The antibody Fv in this study covers a largely helical surface of a DUF7673 domain-containing protein from Hyphomicrobiales, where tryptophans and charged side chains lie beside the small, nonpolar residues of the C-terminal end. Every structure and every effect on binding described here is computed rather than measured.

Target sequence: MDETTRAAFERLLTIARSDTGQSRRVADFILAWWNAMDLGGFDIADLFAVDEAIARDMATVFAYVASRPVAEYPEAYRTEIEDVIQQWRPDVWAKATEAV

Starting design: VH: EVQLVESGGGLVQPDGSLRLSCAVSGYKGSVETFWNWIRQTPGKGLEWVASVDDDDNTSYNPSVKGRITISRDGSKNTFYLQMNSLRAEDTAVYYCAKLVSTVIGPAITVWGQGTLVTVSS VL: DIQLTQSPSSLSASVGDRVTITCRASKSPSDYPYNDANWYQQKPGRAPKLLIYATSKLQSGVPSRFSGSGSGTDFTLTISSLQPEDFATYYCQQEYDYRITFGQGTKVEIK

Co-folded model of the target and the binder:
């Protein structure tokens, strides 16, 4: 992951870990990359419902993902992403911890 | 809680056939689950053999492809391992095992106690 | 596809010792977000039991002296203060592309 994409992703991750209306939409974007099957997809129309800087950071990250020749995931941020899951998908997280 | 009990092990001749059963109790399908057969020998340790999920999708270790079939009964409380054309290297303790796949990641959470299959030489 | 190699294959240690077991994958399953190792304990005559999942998470009921770490192709199980009941064989395990792979095992003997 190049520095520009890493910086954009880290800004998005910080926003997703806060508790605003935009934070939920940013969380949806991050979790759609991580595991859309279990965590849900990202509604593209939400680009109209976030600040322009946030939408540009989403576009930066999406362009990076689109350019990968093989599937790639932000594994270095797993702890932070799990915090996002616990905050924005608490029922999914609870089922996972109960199952193990 | 979920419990798994193997049966059907025993002594079998080379090129013979044997069917193992795993009785499942206490299961309530709340997360993605895979039902597995895993075998163990002193020489190779633990070796995954086959899996079947709750939708009857199957996966096999390439080493057993064509000789071994995993299946479930219609009640979904029992799954099976049909072993044909048995060889000496198939001698092992066979475990059934429950794997769960969740947003935390996959893990084998429950094992049976095992059933011994001996292929005579 | 992916082979897991544990080191050492066996060891002998005293009660109270810190024990470290390593597991190395022949390649990283980079196309899957859950690049983890699970760890199982097996005592003689018994089925394996889950100790560590998701590389570092303790299964319920497992003593806190057990810990897991690692990333990429290298994973570690640590027992911080070995107890007599820890005599067992330990296996690492990965899941990739609907397949399950185990390490060859590490036998831990108490002096």
């Amino acid at each position: 992951m190049d520095e520009t994409t890493r910086a954009a992703f880290e800004r998005l991750l910080t926003i997703a870990r806060s508790d605003t209306g935009q934070s939920r939409r940013v969380a949806d974007f991050i979790l759609a990359w991580w595991n859309a099957m279990d965590l849900g997809g990202f509604d593209i129309a939400d680009l109209f419902a976030v600040d322009e800087a946030i939408a540009r950071d989403m576009a930066t990250v999406f362009a990076y993902v689109a350019s990968r020749p093989v599937a790639e995931y932000p594994e270095a941020y797993r702890t932070e992403i799990e915090d996002v899951i616990q905050q924005w998908r608490p029922d999914v997280w609870a089922k996972a911890t109960e199952a193990v | 809680e979920v419990q798994l009990v193997e049966s059907g092990g025993g002594l079998v001749q080379p090129d013979g056939s044997l069917r193992l059963s795993c009785a499942v109790s206490g299961y309530k399908g709340s997360v993605e689950t895979f039902w597995n057969w895993i075998r163990q020998t002193p020489g190779k340790g633990l070796e995954w053999v086959a899996s079947v999920d709750d939708d009857d999708n199957t996966s096999y270790n390439p080493s057993v492809k064509g000789r071994i079939t995993i299946s479930r009964d219609g009640s979904k409380n029992t799954f099976y391992l049909q072993m044909n054309s048995l060889r000496a290297e198939d001698t092992a303790v066979y475990y059934c095992a429950k794997l769960v796949s969740t947003v935390i990641g996959p893990a084998i959470t429950v094992w049976g106690q095992g059933t011994l299959v001996t292929v005579s030489s | 596809d992916i082979q897991l190699t544990q080191s050492p294959s066996s060891l002998s240690a005293s009660v109270g010792d810190r024990v470290t077991i390593t597991c190395r994958a022949s390649k990283s399953p980079s196309d899957y977000p859950y690049n983890d190792a699970n760890w199982y304990q097996q005592k003689p005559g018994r089925a394996p039991k889950l100790l560590i999942y998701a590389t570092s998470k303790l299964q319920s009921g497992v003593p806190s002296r057990f810990s897991g770490s690692g990333s990429g192709t290298d994973f570690t199980l640590t027992i911080s203060s070995l107890q007599p009941e820890d005599f067992a064989t330990y296996y690492c395990q990965q899941e990739y592309d609907y397949r399950i792979t185990f390490g060859q095992g590490t036998k831990v003997e108490i002096k």

Numbering is sequential along each chain. Binder residues are marked VH or VL, and each round is compared with the reference, the best design so far.

Q: VH Val31 in CDR-H1 rests against target Lys95 and Ala99, and framework residue VL Tyr53 against target Val100. What happens with VH Val31Leu and VL Tyr53Leu?

A: The design scores far below the reference. Both leucines keep the old partners, so the contacts do not explain the loss.

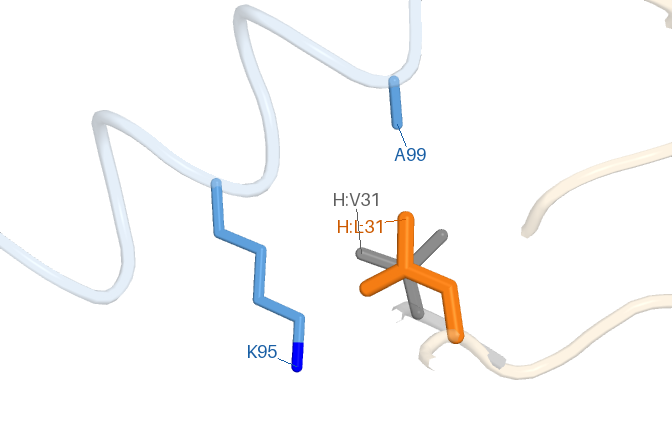
VH Val31Leu is shown with the old side chain gray, the new one orange, and target Lys95 and Ala99 blue. In every panel, a dashed line is a polar contact in that particular model; the text counts only contacts that most of the models share.

Q: In CDR-L1, VL Tyr34 lies against target Trp34 and hydrogen-bonds to target Asn35, while VL Asp36 forms a salt bridge with target Arg78. How do VL Tyr34Leu and Asp36Thr fare?

A: They are predicted to impair binding. The leucine has no lasting partner and the threonine only grazes target Arg78. VH Ile104 also loses its backbone hydrogen bond to that arginine, and VL Pro33 leaves target Trp34. The original polar pairings probably steady their neighbours.

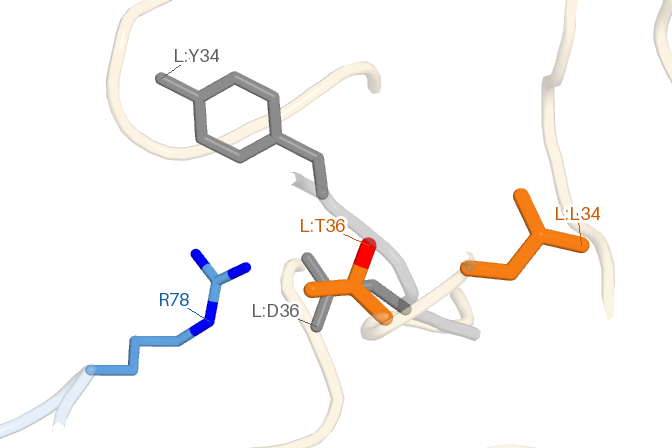
VL Tyr34Leu and Asp36Thr appear near target Arg78, with the old binder overlaid on the new pose.

Q: VH Thr102 in CDR-H3 sits on target Ala96, and VL Ser30 in CDR-L1 brushes target Ala71, Glu72 and Tyr73. What follows from VH Thr102Val and VL Ser30Val?

A: A large predicted loss, with no reliable placement of the binder. Valine is about the size of threonine, so a missing hydroxyl may matter, though either substitution could be responsible.

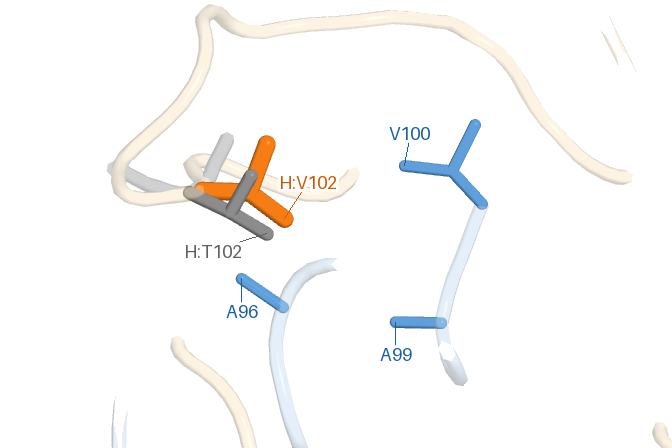
VH Thr102Val is shown with target Ala96, Ala99 and Val100.

Q: VH Ser30 skims target Lys95, as VL Ser30 skims the target loop around Ala71. What about VH Ser30Glu with VL Ser30Tyr?

A: Predicted binding is essentially unchanged. The glutamate forms no salt bridge with the lysine, and the tyrosine finds no stable contact, suggesting that both lie at the rim.

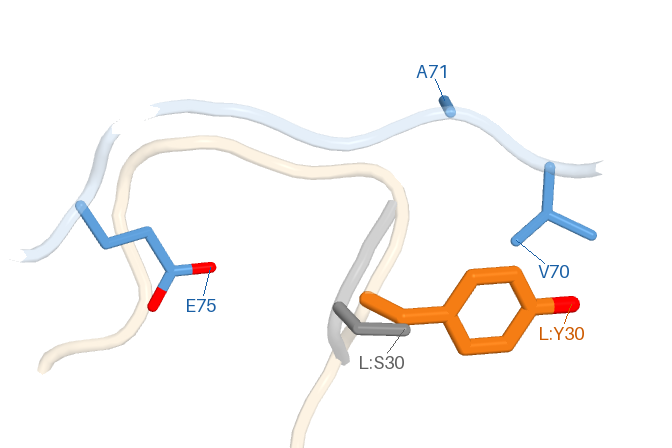
VL Ser30Tyr is shown with target Val70, Ala71 and Glu75.

Q: VH Ser30 lightly touches target Lys95, VL Asp31 target Ala71 and Tyr73, and VL Asn35 target Glu75. What do VH Ser30Gly, VL Asp31Asn and VL Asn35Arg do?

A: The modelled interaction gets weaker. All three make only marginal contacts, while VL Pro33 loses target Trp34 and VL Tyr34 loses its hydrogen bond to target Asn35. CDR-L1 may have shifted.

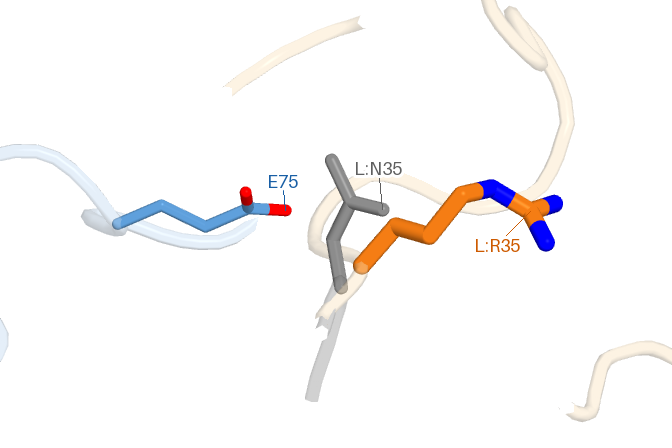
VL Asn35Arg appears beside target Glu75.

Q: VH Val100 in CDR-H3 just reaches target Ala99 and Val100, and VL Asn35 just reaches target Glu75. How do VH Val100Leu and VL Asn35Ser compare?

A: They score far below the reference, and the pose becomes uncertain. Such faint original contacts offer little explanation, though these residues may support loop shape.

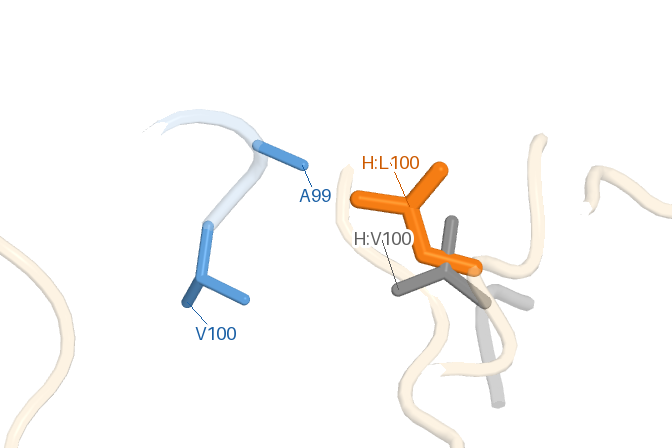
VH Val100Leu is shown with target Ala99 and Val100.

Q: VH Ile104 nestles against target Trp93, Ala96 and Thr97, its backbone bonded to target Arg78. VL Gln59 in CDR-L2 meets target Val100. What comes of VH Ile104Leu and VL Gln59Lys?

A: A predicted gain, and this becomes the reference. The leucine keeps the packing without the backbone bond, the lysine adds a hydrogen bond to the backbone of target Val100, and VH Val100 settles against target Ala99. A positive charge plausibly suits the target's C-terminus, but neither substitution is tested alone.

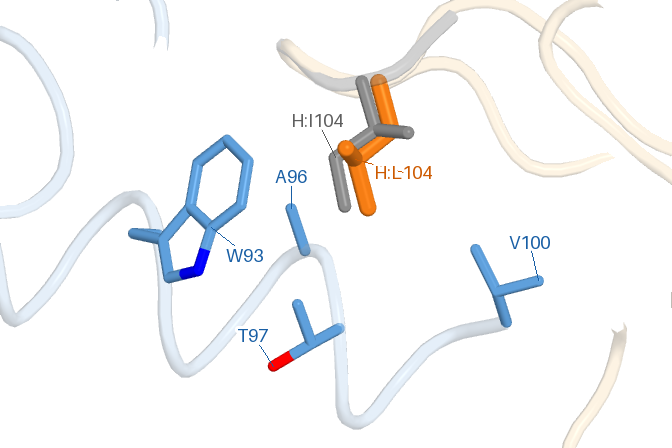
VH Ile104Leu appears among target Trp93, Ala96, Thr97 and Val100.

Q: VH Thr102 and Leu104 share target Ala96, with the leucine also on target Trp93 and Thr97. What happens with VH Thr102Trp and Leu104Glu?

A: They are expected to hurt greatly, and no dependable pose emerges. Likely causes are bulk against the helix and a charge on a nonpolar patch.

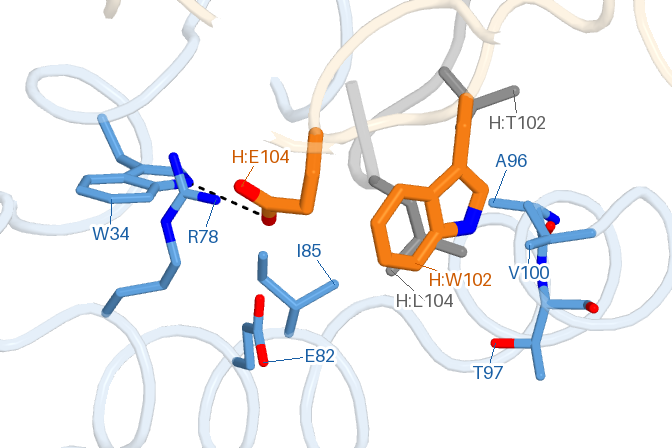
VH Thr102Trp and Leu104Glu are shown with target residues including Trp34, Arg78, Ala96 and Thr97.

Q: VH Ser30 grazes target Lys95, and VL Ser30 target Ala71. What do VH Ser30Leu and VL Ser30Thr bring?

A: The design scores about level with the reference. The leucine holds no contact, the threonine only brushes the target loop, and VH Val100 loses its packing with target Ala99.

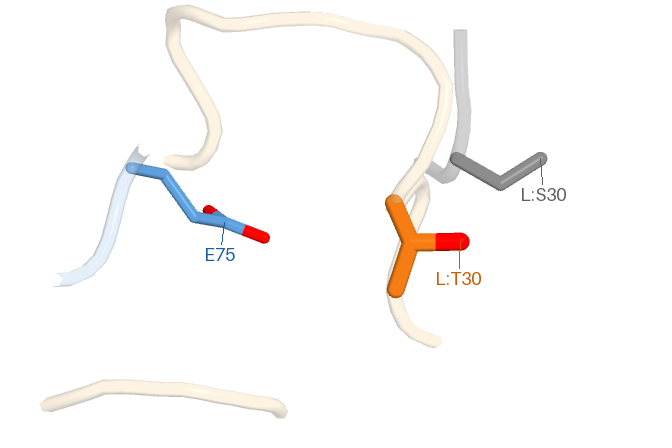
VL Ser30Thr appears near target Glu75, with the old binder overlaid on the new pose.

Q: VH Thr102 contacts target Ala96, while VL Tyr32 skims target Tyr73 and Glu75. How do VH Thr102Glu and VL Tyr32Arg fare?

A: The modelled interaction gets much weaker, and the binder cannot be placed with confidence. Glutamate may be too long or too charged beside the alanine, although the arginine could contribute.

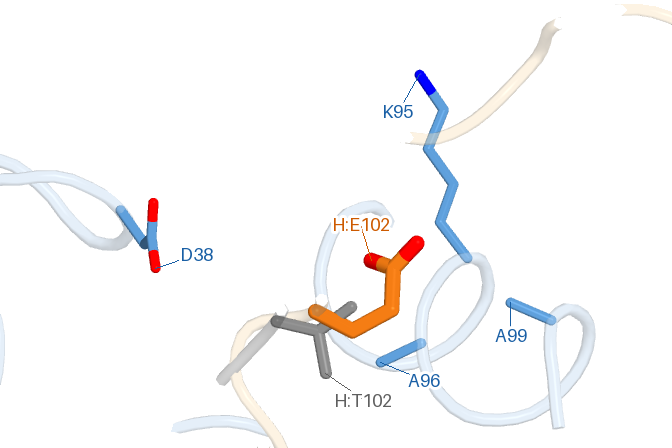
VH Thr102Glu is shown with target Asp38, Lys95, Ala96 and Ala99.

Q: VH Asp56 in CDR-H2 and VL Asp97 in CDR-L3 lack regular partners, whereas VH Thr102 has target Ala96. What about VH Asp56Gly, VH Thr102Ser and VL Asp97Asn?

A: There is no clear predicted change. Serine keeps the alanine contact, the other two stay disengaged, and VH Leu104 loses target Thr97. A small hydroxyl side chain seems sufficient at VH 102.

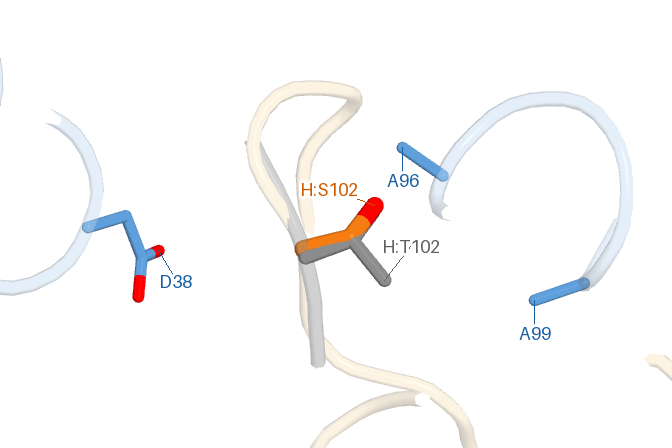
VH Thr102Ser is shown with target Asp38, Ala96 and Ala99.

Q: VH Val100 leans on target Ala99, and VH Leu104 on target Trp93, Ala96 and Thr97. What follows from VH Val100Pro and Leu104Pro?

A: A large predicted loss, without a trustworthy pose. Proline restricts the backbone and removes its amide hydrogen, so the pair probably distorts CDR-H3.

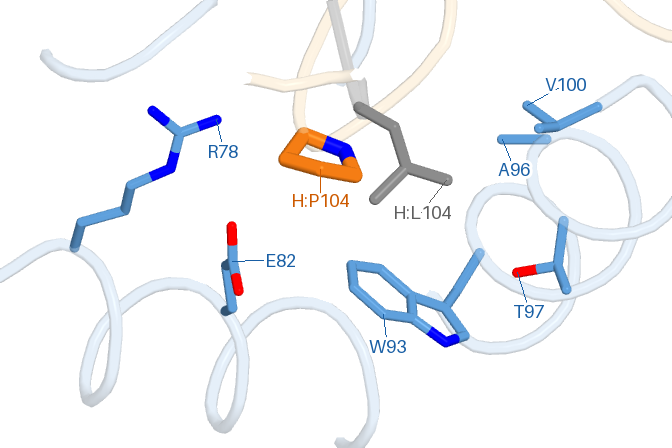
VH Leu104Pro appears with target residues including Arg78, Trp93, Ala96 and Thr97.

Q: VH Ser59 in CDR-H2 has no consistent contact, and VL Ser30 just reaches target Ala71. What do VH Ser59Tyr and VL Ser30Thr do?

A: Predicted binding stays about the same. The tyrosine remains unengaged and the threonine grazes target Ala71, Glu72 and Tyr73, presumably too lightly to matter.

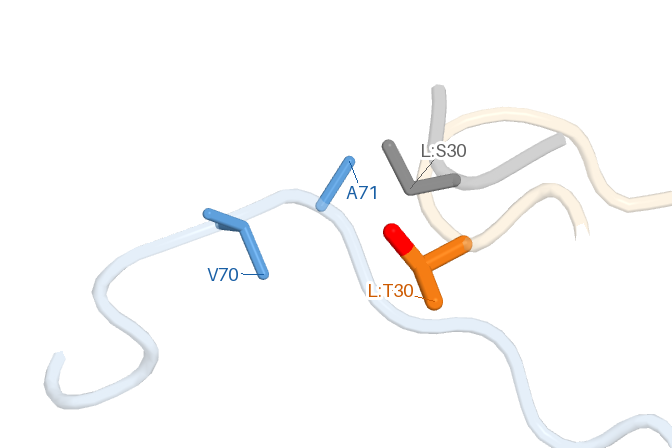
VL Ser30Thr is shown with target Val70 and Ala71.

Q: VL Asp31 brushes target Ala71, and VL Lys57 in CDR-L2 forms a salt bridge with target Glu82. How do VL Asp31Tyr and Lys57Ile compare?

A: They score far below the reference. The tyrosine finds no partner, while the isoleucine lies against target Glu82 and Trp93. Other VL residues gain contacts with target Arg78 and Glu82, but VH loses packing at target Lys95, Thr97 and Ala99. The additions apparently cannot replace that packing and the salt bridge.

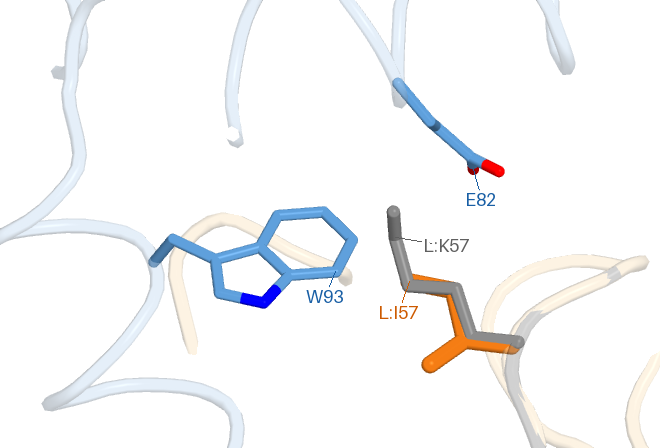
VL Lys57Ile appears near target Glu82 and Trp93, with the old binder overlaid on the new pose.

Q: VH Gly29 has no stable partner, VH Ser30 skims target Lys95, and VH Thr102 sits on target Ala96. What comes of VH Gly29Pro, Ser30Leu and Thr102Ser?

A: They are predicted to improve binding, and all three carry forward. The leucine now packs against target Glu98 and Ala99 and the serine keeps target Ala96, though VH Val100 loses target Ala99 and VH Leu104 target Thr97. The leucine and serine each appeared in neutral rounds, so proline may help position the leucine, but its effect is not isolated.

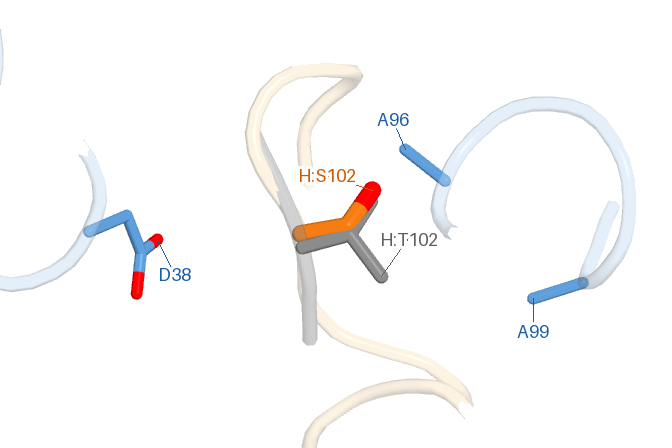
VH Thr102Ser appears beside target Asp38, Ala96 and Ala99.

Q: VH Leu30 covers target Glu98 and Ala99, and VL Asp36 pairs with target Arg78. What happens with VH Leu30Phe and VL Asp36Tyr?

A: They are expected to hurt. Phenylalanine adds packing and a backbone hydrogen bond to target Lys95, while tyrosine lies against target Arg78 and hydrogen-bonds to target Glu82. However, the arginine loses its salt bridge and its packing with VL Tyr34, which may outweigh the added contacts.

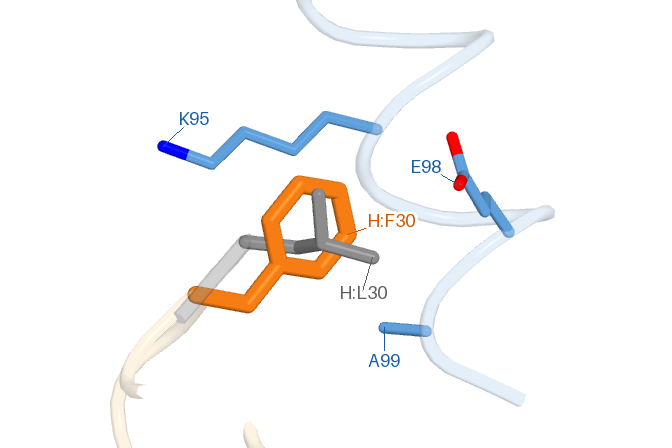
VH Leu30Phe is shown with target Lys95, Glu98 and Ala99.

Q: VH Ala107 in CDR-H3 makes no lasting contact, and VL Tyr32 grazes target Tyr73 and Glu75. What about VH Ala107Val and VL Tyr32Thr?

A: The modelled interaction gets stronger, giving a new reference. Valine just reaches target Val100, threonine keeps the same faint contacts, and VH Val103 gains target Trp93. The benefit may be indirect, through better seating of CDR-H3.

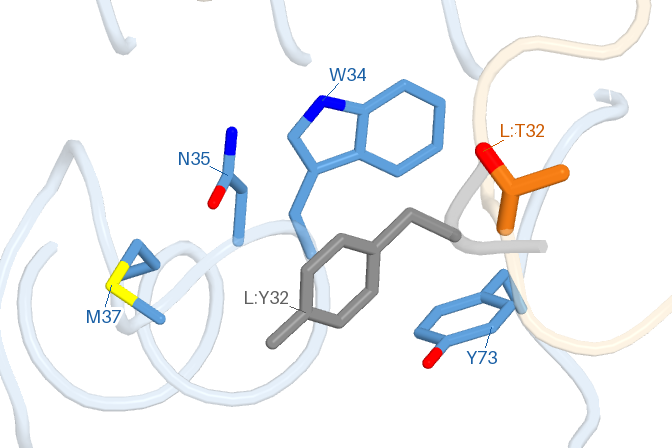
VL Tyr32Thr is shown with target Trp34, Asn35, Met37 and Tyr73.

Q: VH Leu30 meets target Glu98 and Ala99, VH Ser102 meets target Ala96, and VL Thr32 skims target Tyr73 and Glu75. How do VH Leu30Tyr, VH Ser102Arg and VL Thr32Ile fare?

A: They bring a large predicted loss and leave the pose unresolved. Arginine may crowd the helix, consistent with only serine and threonine faring well at VH 102, although other substitutions always accompany changes there.

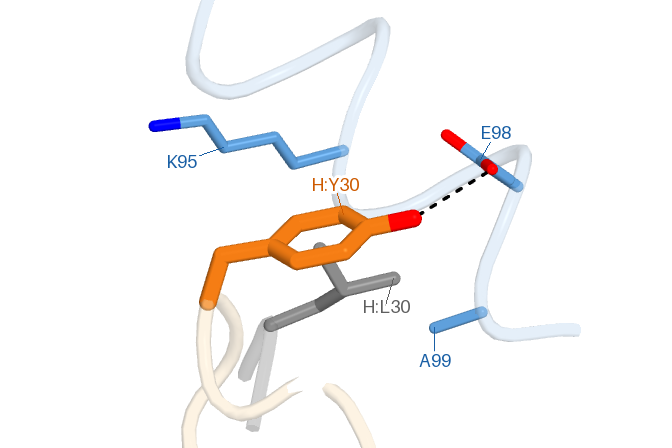
VH Leu30Tyr is shown with target Lys95, Glu98 and Ala99.

The best design combines VH Gly29Pro, Ser30Leu, Thr102Ser, Ile104Leu and Ala107Val with VL Tyr32Thr and Gln59Lys. It scores far above the start, with a confidently predicted interface.

Final design: VH: EVQLVESGGGLVQPDGSLRLSCAVSGYKPLVETFWNWIRQTPGKGLEWVASVDDDDNTSYNPSVKGRITISRDGSKNTFYLQMNSLRAEDTAVYYCAKLVSSVLGPVITVWGQGTLVTVSS VL: DIQLTQSPSSLSASVGDRVTITCRASKSPSDTPYNDANWYQQKPGRAPKLLIYATSKLKSGVPSRFSGSGSGTDFTLTISSLQPEDFATYYCQQEYDYRITFGQGTKVEIK

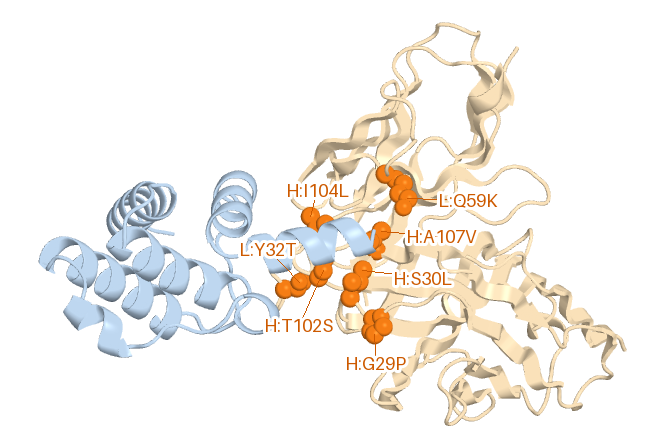
The final complex shows the target pale blue, the binder pale orange, and side chains that differ from the start as orange spheres.

Against this target, the predictions favor a nonpolar CDR-H3 core: VH Val103 against target Asp38, Leu39, Ile85, Val92 and Trp93, and VH Leu104 against target Trp93 and Ala96, its backbone bonded to target Arg78 in the final model. Beside them, VH 102 seems to need a small hydroxyl side chain. VH Leu30, Val31 and Thr109 and VL Tyr53 supply packing around the target's C-terminal end, where VL Lys59 adds a hydrogen bond.

They also favor rings at VL Pro33 and Tyr34 against target Trp34, and complementary charges: VL Asp36 for target Arg78 and VL Lys57 for target Glu82. They argue against trading those salt bridges for packing, putting bulk or charge at VH 102, and placing charge at VH 104 or prolines at VH 100 and 104.